The target was a bacterial pyruvate:ferredoxin oxidoreductase core domain-containing protein.

Target sequence: MQEGGLEKHNLVLQKKYARIESREQRWEGLFAKDAEVILVAYGTMSRIARSAIRRLRAKGRNVGLIRPITLWPFPRKIFERVKSVGSRVKFLVVEMSYGQMLEDVLLAVNGKFPVEFLGRAGGGIPGEDEIIEKVTKGY

Starting antibody Fv, numbered sequentially along each chain: VH: EVQLQQSGAELVRPGALVKLSCKASGFINGNYIIHWVKQRPEQGLEWIGWIYIGEGDTIYDPRFRGKASITADTSSNTAYLQLSSLTSEDAAVYYCATLALRSDAAQSYWGQGTTLTVSA VL: DIQMTQSPSSLFASLGGKVTITCKASQDINKYLAWFQHKPGKGPRLLIHYASNLQPGIPSRFSGSGSGRDYSFSISNLEPEDIATYYCLQSNSSYTFGGGTKLEIK

Here is the predicted structure of the unmutated complex.
Amino acid sequence: MQEGGLEKHNLVLQKKYARIESREQRWEGLFAKDAEVILVAYGTMSRIARSAIRRLRAKGRNVGLIRPITLWPFPRKIFERVKSVGSRVKFLVVEMSYGQMLEDVLLAVNGKFPVEFLGRAGGGIPGEDEIIEKVTKGY
Amino acid sequence: EVQLQQSGAELVRPGALVKLSCKASGFINGNYIIHWVKQRPEQGLEWIGWIYIGEGDTIYDPRFRGKASITADTSSNTAYLQLSSLTSEDAAVYYCATLALRSDAAQSYWGQGTTLTVSA
Amino acid sequence: DIQMTQSPSSLFASLGGKVTITCKASQDINKYLAWFQHKPGKGPRLLIHYASNLQPGIPSRFSGSGSGRDYSFSISNLEPEDIATYYCLQSNSSYTFGGGTKLEIK
Repeated sequence: MQEGGLEKHNLVLQKKYARIESREQRWEGLFAKDAEVILVAYGTMSRIARSAIRRLRAKGRNVGLIRPITLWPFPRKIFERVKSVGSRVKFLVVEMSYGQMLEDVLLAVNGKFPVEFLGRAGGGIPGEDEIIEKVTKGY
Repeated sequence: EVQLQQSGAELVRPGALVKLSCKASGFINGNYIIHWVKQRPEQGLEWIGWIYIGEGDTIYDPRFRGKASITADTSSNTAYLQLSSLTSEDAAVYYCATLALRSDAAQSYWGQGTTLTVSA
Repeated sequence: DIQMTQSPSSLFASLGGKVTITCKASQDINKYLAWFQHKPGKGPRLLIHYASNLQPGIPSRFSGSGSGRDYSFSISNLEPEDIATYYCLQSNSSYTFGGGTKLEIK
């Protein structure tokens, strides 16, 4: 195979993979349509976030969840859909990592809504009470 | 186009304090993360920490706590790296960067680097 | 805290040849590994993300692979413009660069 032929073939594969990645975005939404605050969490943090949401909604707070299922490709489409529906929502990214998902969410939201962060502090992971405190801060 | 423009070279004495700047353009509404990275020739690249410009959140590598302080001015889209109690170990090139590496639309923009020289 | 061991620290190679650089993580980094090219006087340039995905505009002679803890980066058909230092960066938890590989072409 000539060098130029291999390079062209790889470019075609890259474009094909980009289309597949766009179609493969998966996420789960919970109470997200009308929420004033949308938590973004996956894995262990999504289970903790769901528990926090149950407590917050029992207190009358309209809180939802977006749980990315595919982290690669990141499910940008759900955030783009929110941008087209409402302008009063804010996001709270909750993660055990050091802001890696925060950066994905910031790219997807593209400045249309406030995005807040609750992450690893000193080696600990965010707990349910920390999420509740962060959401209710400023009452 | 996205650009990160860093301040010019610095020559400082041991024990002094220095504040380096990184002006960002092409980012929307200051809602982005700026990382700082140290480079010494024999040590390679070292991640210092980041600042979320819009909210002011910071995270540091433990090795740089007490040495580095990262701040920002959202009105000018400028991040700052302050280094205190300078020694010869702090002489390096310092970069600001974005490191959105986990997204399917991965992007990484880097400033040109700021050379810090520490001399007696 | 994740450690990254990059090998080798330096390489000499011939034009048109092939080189391979490796990075080993102290724990599983779930393919969150990027490769950067760094030339003097400029900031690093992102070549590959998620272990194997080429950035737009990067020639196909650059490639990456790996999973878990073990990752490889290769440059085939070496050209003079490839003279640079190469770094891996894990971003699974925090950010850790490998020690770098200085590539020289004879």

All structures and effects described here come from computational prediction, not from measurement.

The first round put glycine in place of heavy-chain Tyr52, and leucine, lysine and glycine in place of light-chain Tyr32, Tyr50 and Ser94. Tyr52 had lain against target Leu102, Leu106 and Val115, the light-chain tyrosines near target Trp72, and Ser94 against target Tyr98. Predicted binding was greatly reduced. No reliable placement emerged, possibly because so much aromatic surface was removed.

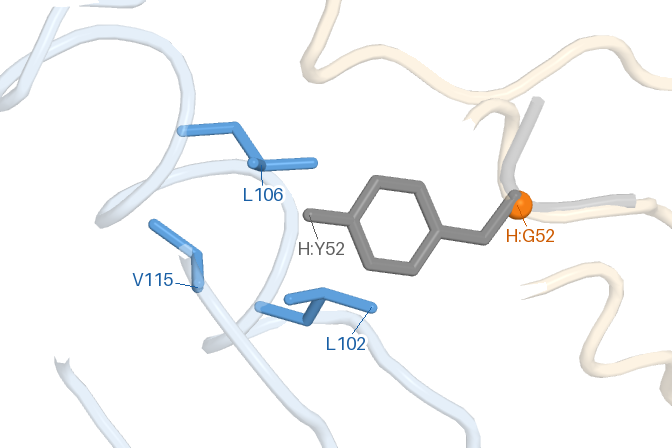
Glycine at heavy-chain 52, overlaid near target Leu102, Leu106 and Val115 (old side chain gray, new orange, target blue). Here and below, any dashes link polar atoms that lie close in one sampled model; the text counts only contacts that most of the models share.

Next, histidine and threonine replaced heavy-chain Ile33 and Ala100, both touching target Glu103, while phenylalanine and glycine replaced light-chain Tyr50 and Ser93, near target Trp72 and Tyr98. The set was computed to be highly unfavorable. The model could not settle on a complex, leaving the cause unclear.

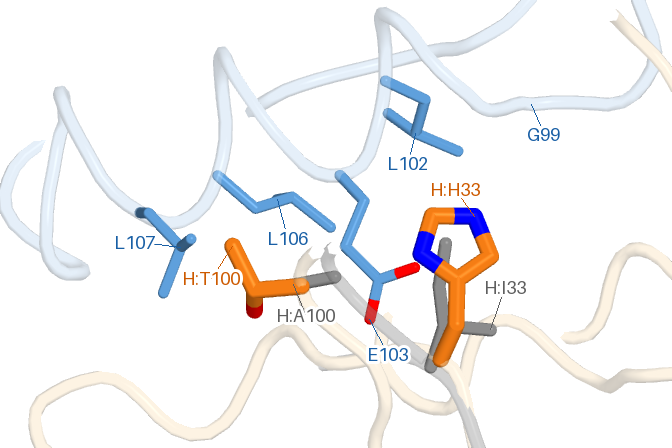
Histidine 33 and threonine 100 of the heavy chain, overlaid near target Leu102, Glu103 and Leu106.

Round three placed phenylalanine at heavy-chain Tyr52 and light-chain Tyr50, and lysine at heavy-chain Leu99, which had grazed target Glu103. By the model, this variant was far less likely to bind. It moved to target Arg54 and Arg61, perhaps partly because Tyr52's hydrogen bond to the target Val115 backbone was gone.

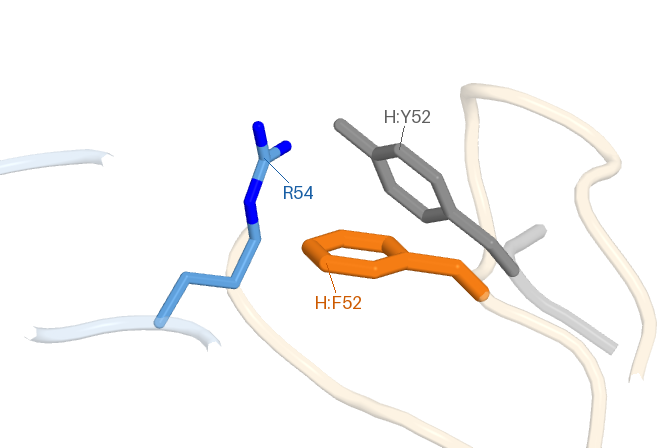
Phenylalanine at heavy-chain 52 near target Arg54, with the parent overlaid.

Round four put glutamine in place of heavy-chain Asn31 and Glu55, and asparagine in place of Asp57. These had been close to target Leu106, Glu116 and Phe117, respectively. Predicted binding was improved, and the variant became the parent. Gln31 hydrogen-bonded to the backbone of target Phe113 and Val115, while Gln55 and Asn57 rested on target Glu116 and Phe117. Longer reach and relief of charge repulsion may both have helped.

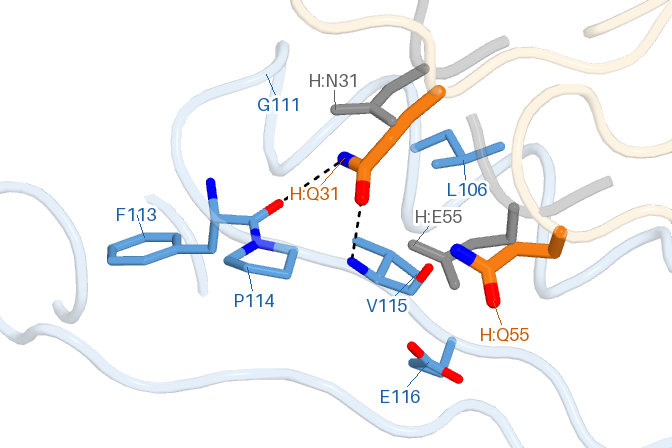
Glutamines at heavy-chain 31 and 55 beside target Phe113, Val115 and Glu116.

Leucine was then tried in place of heavy-chain Arg102, which had leaned on target Gln100. The substitution was computed to be favorable and was kept. The leucine nestled against target Leu71, Phe74 and Asp104, and its backbone hydrogen-bonded to the latter two. This largely nonpolar pocket apparently suited a compact hydrophobic side chain.

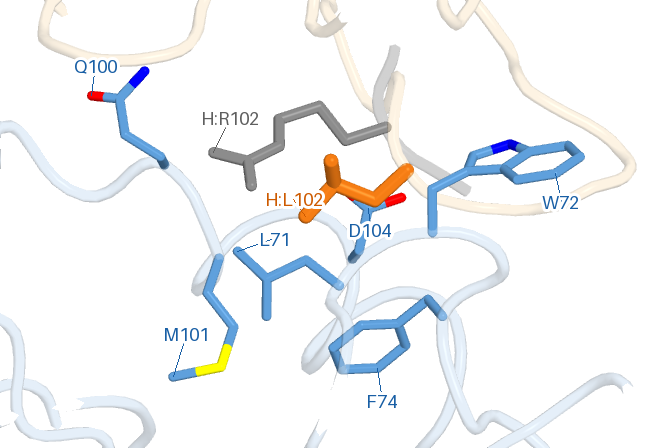
Leucine at heavy-chain 102 among target Leu71, Phe74 and Asp104.

Round six put proline in place of heavy-chain Ile28 and Asp104, glutamine in place of heavy-chain Asn57, and glycine in place of light-chain Ser94. Ile28 had lacked a stable contact, Asp104 had paired with target Arg76, and the others had touched target Phe117 and Tyr98. The model rated this variant more likely to bind, making it the parent. Pro104 fitted against target Tyr17, Ile20, Glu21, Trp72 and Pro73, and Gln57 hydrogen-bonded to the target Phe117 backbone. These gains plausibly outweighed the lost salt bridge.

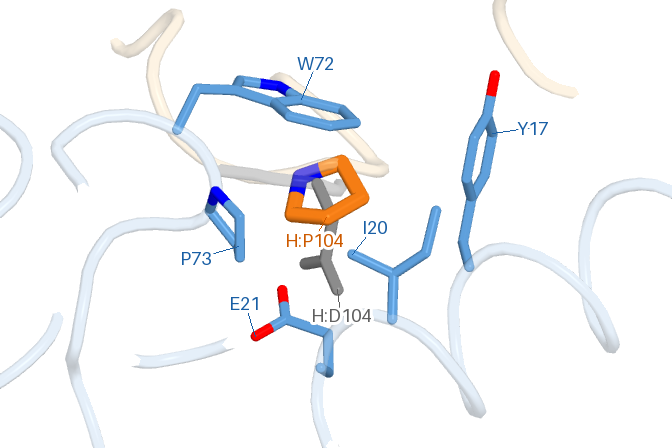
Proline at heavy-chain 104 among target Tyr17, Ile20 and Trp72, with the parent overlaid.

In round seven, glycine and aspartate replaced heavy-chain Tyr52 and Pro104, and threonine replaced light-chain Leu54, which had touched target His9 and Tyr17. Predicted binding was reduced. Asp104 regained target Arg76, but Gly52 and Thr54 made no lasting contacts, suggesting that the salt bridge could not offset the lost packing.

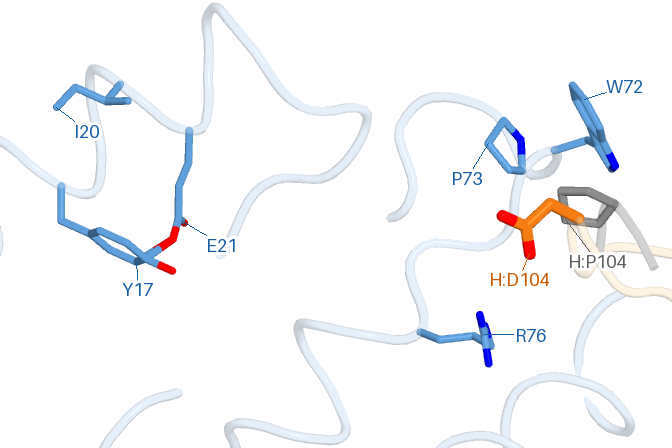
Aspartate at heavy-chain 104 near target Trp72 and Arg76.

Round eight put asparagine, glycine, tyrosine and arginine in place of heavy-chain Gln57, Pro104, Ala105 and Gln107. The last two had only brushed target Tyr17 and Leu107. The combination was computed to be unfavorable. Tyr105 lay against target Tyr17, probably too little to replace the proline's packing and Gln57's hydrogen bond.

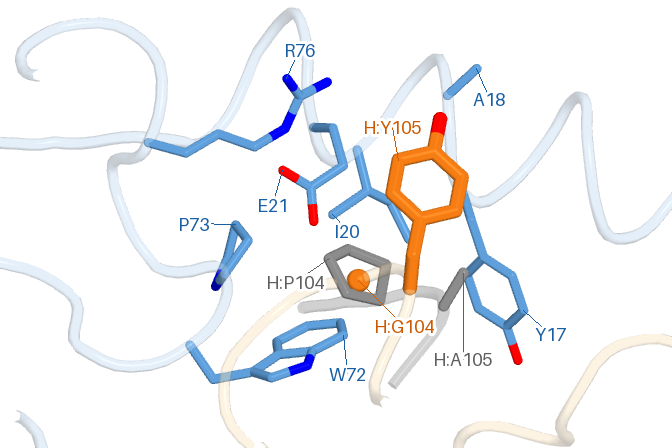
Glycine 104 and tyrosine 105 of the heavy chain near target Tyr17 and Glu21.

Asparagine, phenylalanine, serine and aspartate next replaced heavy-chain Gln31, Tyr52, Leu102 and Pro104, which had held the target's Val115 strand, Phe74 pocket and Tyr17 patch. Predicted binding was sharply reduced. Asn31 and Phe52 lacked their predecessors' hydrogen bonds, and Ser102 turned to target Gln100 and Asp104. Several anchors had apparently weakened together.

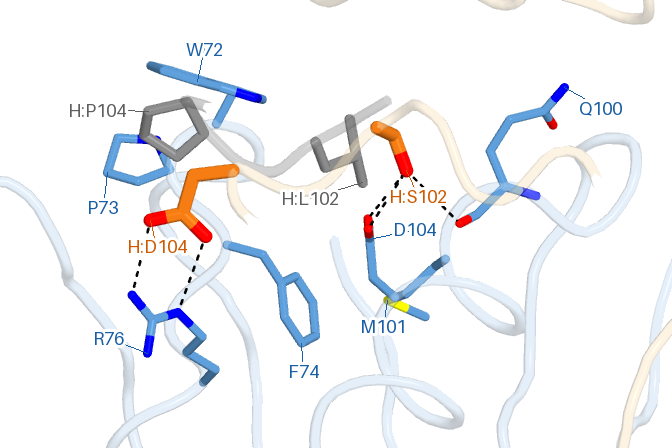
Serine 102 and aspartate 104 of the heavy chain near target Arg76, Gln100 and Asp104.

Round ten put asparagine and histidine in place of heavy-chain Trp50 and Ala100, and glutamine in place of light-chain Tyr32. Trp50 had covered target Leu102 and Phe117, Ala100 target Glu103, and Tyr32 target Leu71 and Gln100. The model judged binding much less likely. Asn50 kept the hydrogen bond to the target Tyr98 backbone and His100 added one to target Glu103, so lost aromatic packing was a plausible cause.

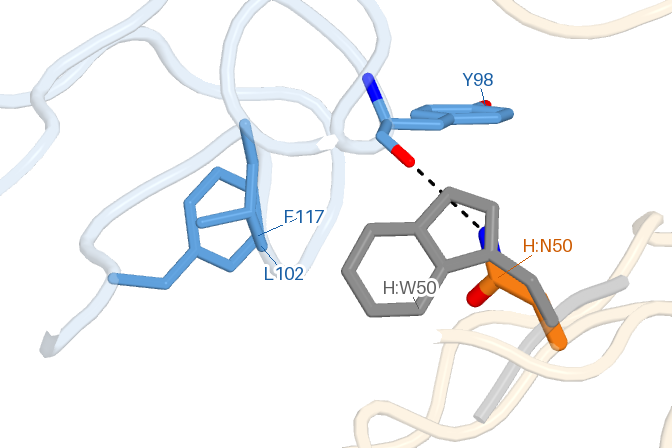
Asparagine at heavy-chain 50 near target Tyr98, Leu102 and Phe117.

Glutamine and leucine then replaced heavy-chain Leu102 and Pro104, while tyrosine and aspartate replaced light-chain Asn53, on target Tyr17 and Trp72, and Ser93, near target Tyr98. This was computed to be unfavorable. Asp93 formed a salt bridge with target Arg120, but Gln102 lost target Leu71 and Phe74, and Leu104 lost target Ile20 and Pro73, suggesting poorer fits at both sites.

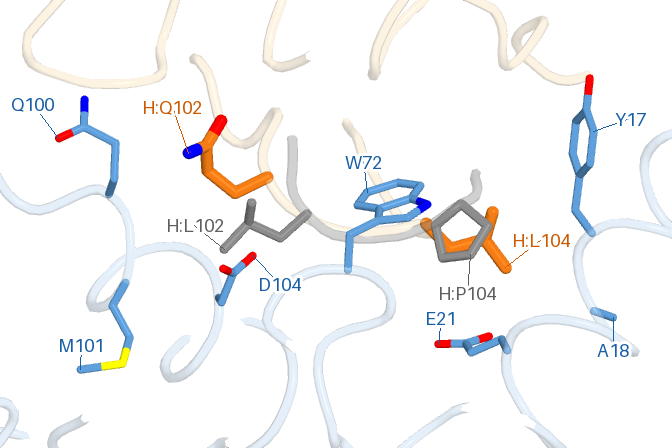
Glutamine 102 and leucine 104 of the heavy chain near target Tyr17, Trp72 and Gln100.

Round twelve put glycine, tryptophan and isoleucine in place of heavy-chain Trp50, Gln57 and Leu102, and valine in place of light-chain His49, which had hydrogen-bonded to target Trp72. A large reduction in binding was predicted. Gly50 lost contact, Trp57 and Val49 packed without hydrogen bonds, and Ile102 missed target Phe74, hinting that shape mattered beyond hydrophobicity.

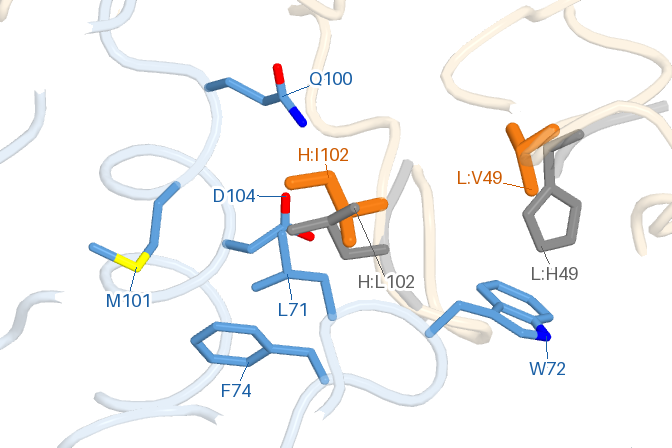
Isoleucine at heavy-chain 102 and valine at light-chain 49 near target Leu71, Trp72 and Phe74.

In round thirteen, arginine replaced heavy-chain Pro28 and Leu102, tyrosine replaced heavy-chain Gln107, and methionine replaced light-chain Leu54. Pro28 had only skimmed target Asn110. By the model, the variant was less likely to bind. Arg102 paired with target Asp104 but vacated the Leu71 and Phe74 pocket, a likely cost given round five.

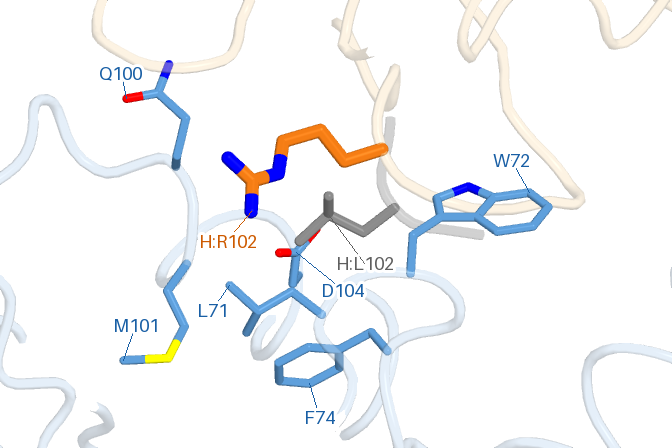
Arginine at heavy-chain 102 near target Phe74, Gln100 and Asp104.

Round fourteen put isoleucine in place of heavy-chain Ala100, on target Glu103, and threonine and leucine in place of light-chain Asn92 and Gly94, loosely near target Gln100 and Tyr98. Predicted binding was greatly reduced. Ile100 also reached target Asp104, while heavy-chain Trp47 and Trp50 lost contacts. Crowding was possible, but the contacts did not establish a cause.

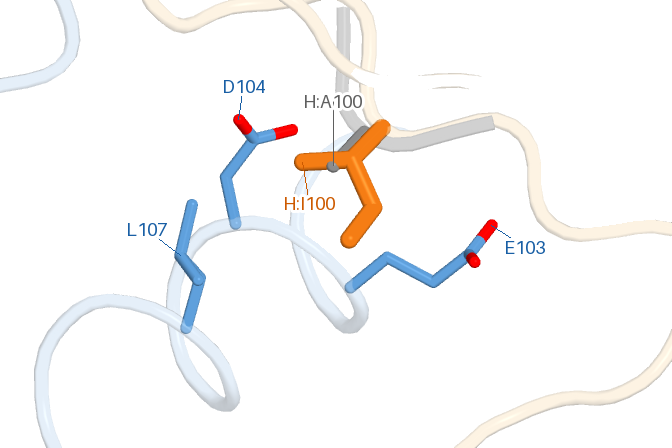
Isoleucine at heavy-chain 100 near target Glu103 and Asp104.

The best design was that of round six, which retained the substitutions of rounds four and five and was predicted to bind far better than the starting antibody.

Final sequence: VH: EVQLQQSGAELVRPGALVKLSCKASGFPNGQYIIHWVKQRPEQGLEWIGWIYIGQGQTIYDPRFRGKASITADTSSNTAYLQLSSLTSEDAAVYYCATLALLSPAAQSYWGQGTTLTVSA VL: DIQMTQSPSSLFASLGGKVTITCKASQDINKYLAWFQHKPGKGPRLLIHYASNLQPGIPSRFSGSGSGRDYSFSISNLEPEDIATYYCLQSNSGYTFGGGTKLEIK

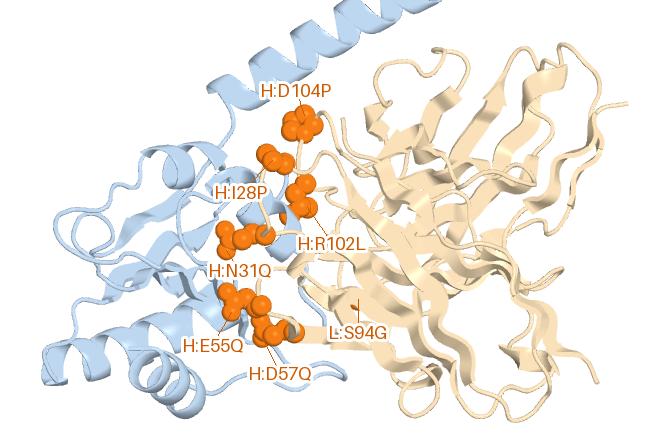
The final complex, with the target pale blue, the antibody pale orange and substituted side chains as orange spheres.

Overall, the predictions favored leucine at heavy-chain 102 for the target's Leu71 and Phe74 pocket, the only substitution tested alone. Evidence from combined changes favored proline at heavy-chain 104 against target Tyr17 and Trp72, and neutral glutamines at heavy-chain 31, 55 and 57 bonding to the target backbone from Phe113 to Phe117. It also supported retaining aromatic heavy-chain Trp50 and Tyr52 over target Leu102, Leu106 and Phe117, and a small residue at heavy-chain 100. The predictions argued against removing those rings or the Tyr52 hydroxyl, placing acidic residues beside target Glu116, and trading close nonpolar packing for salt bridges.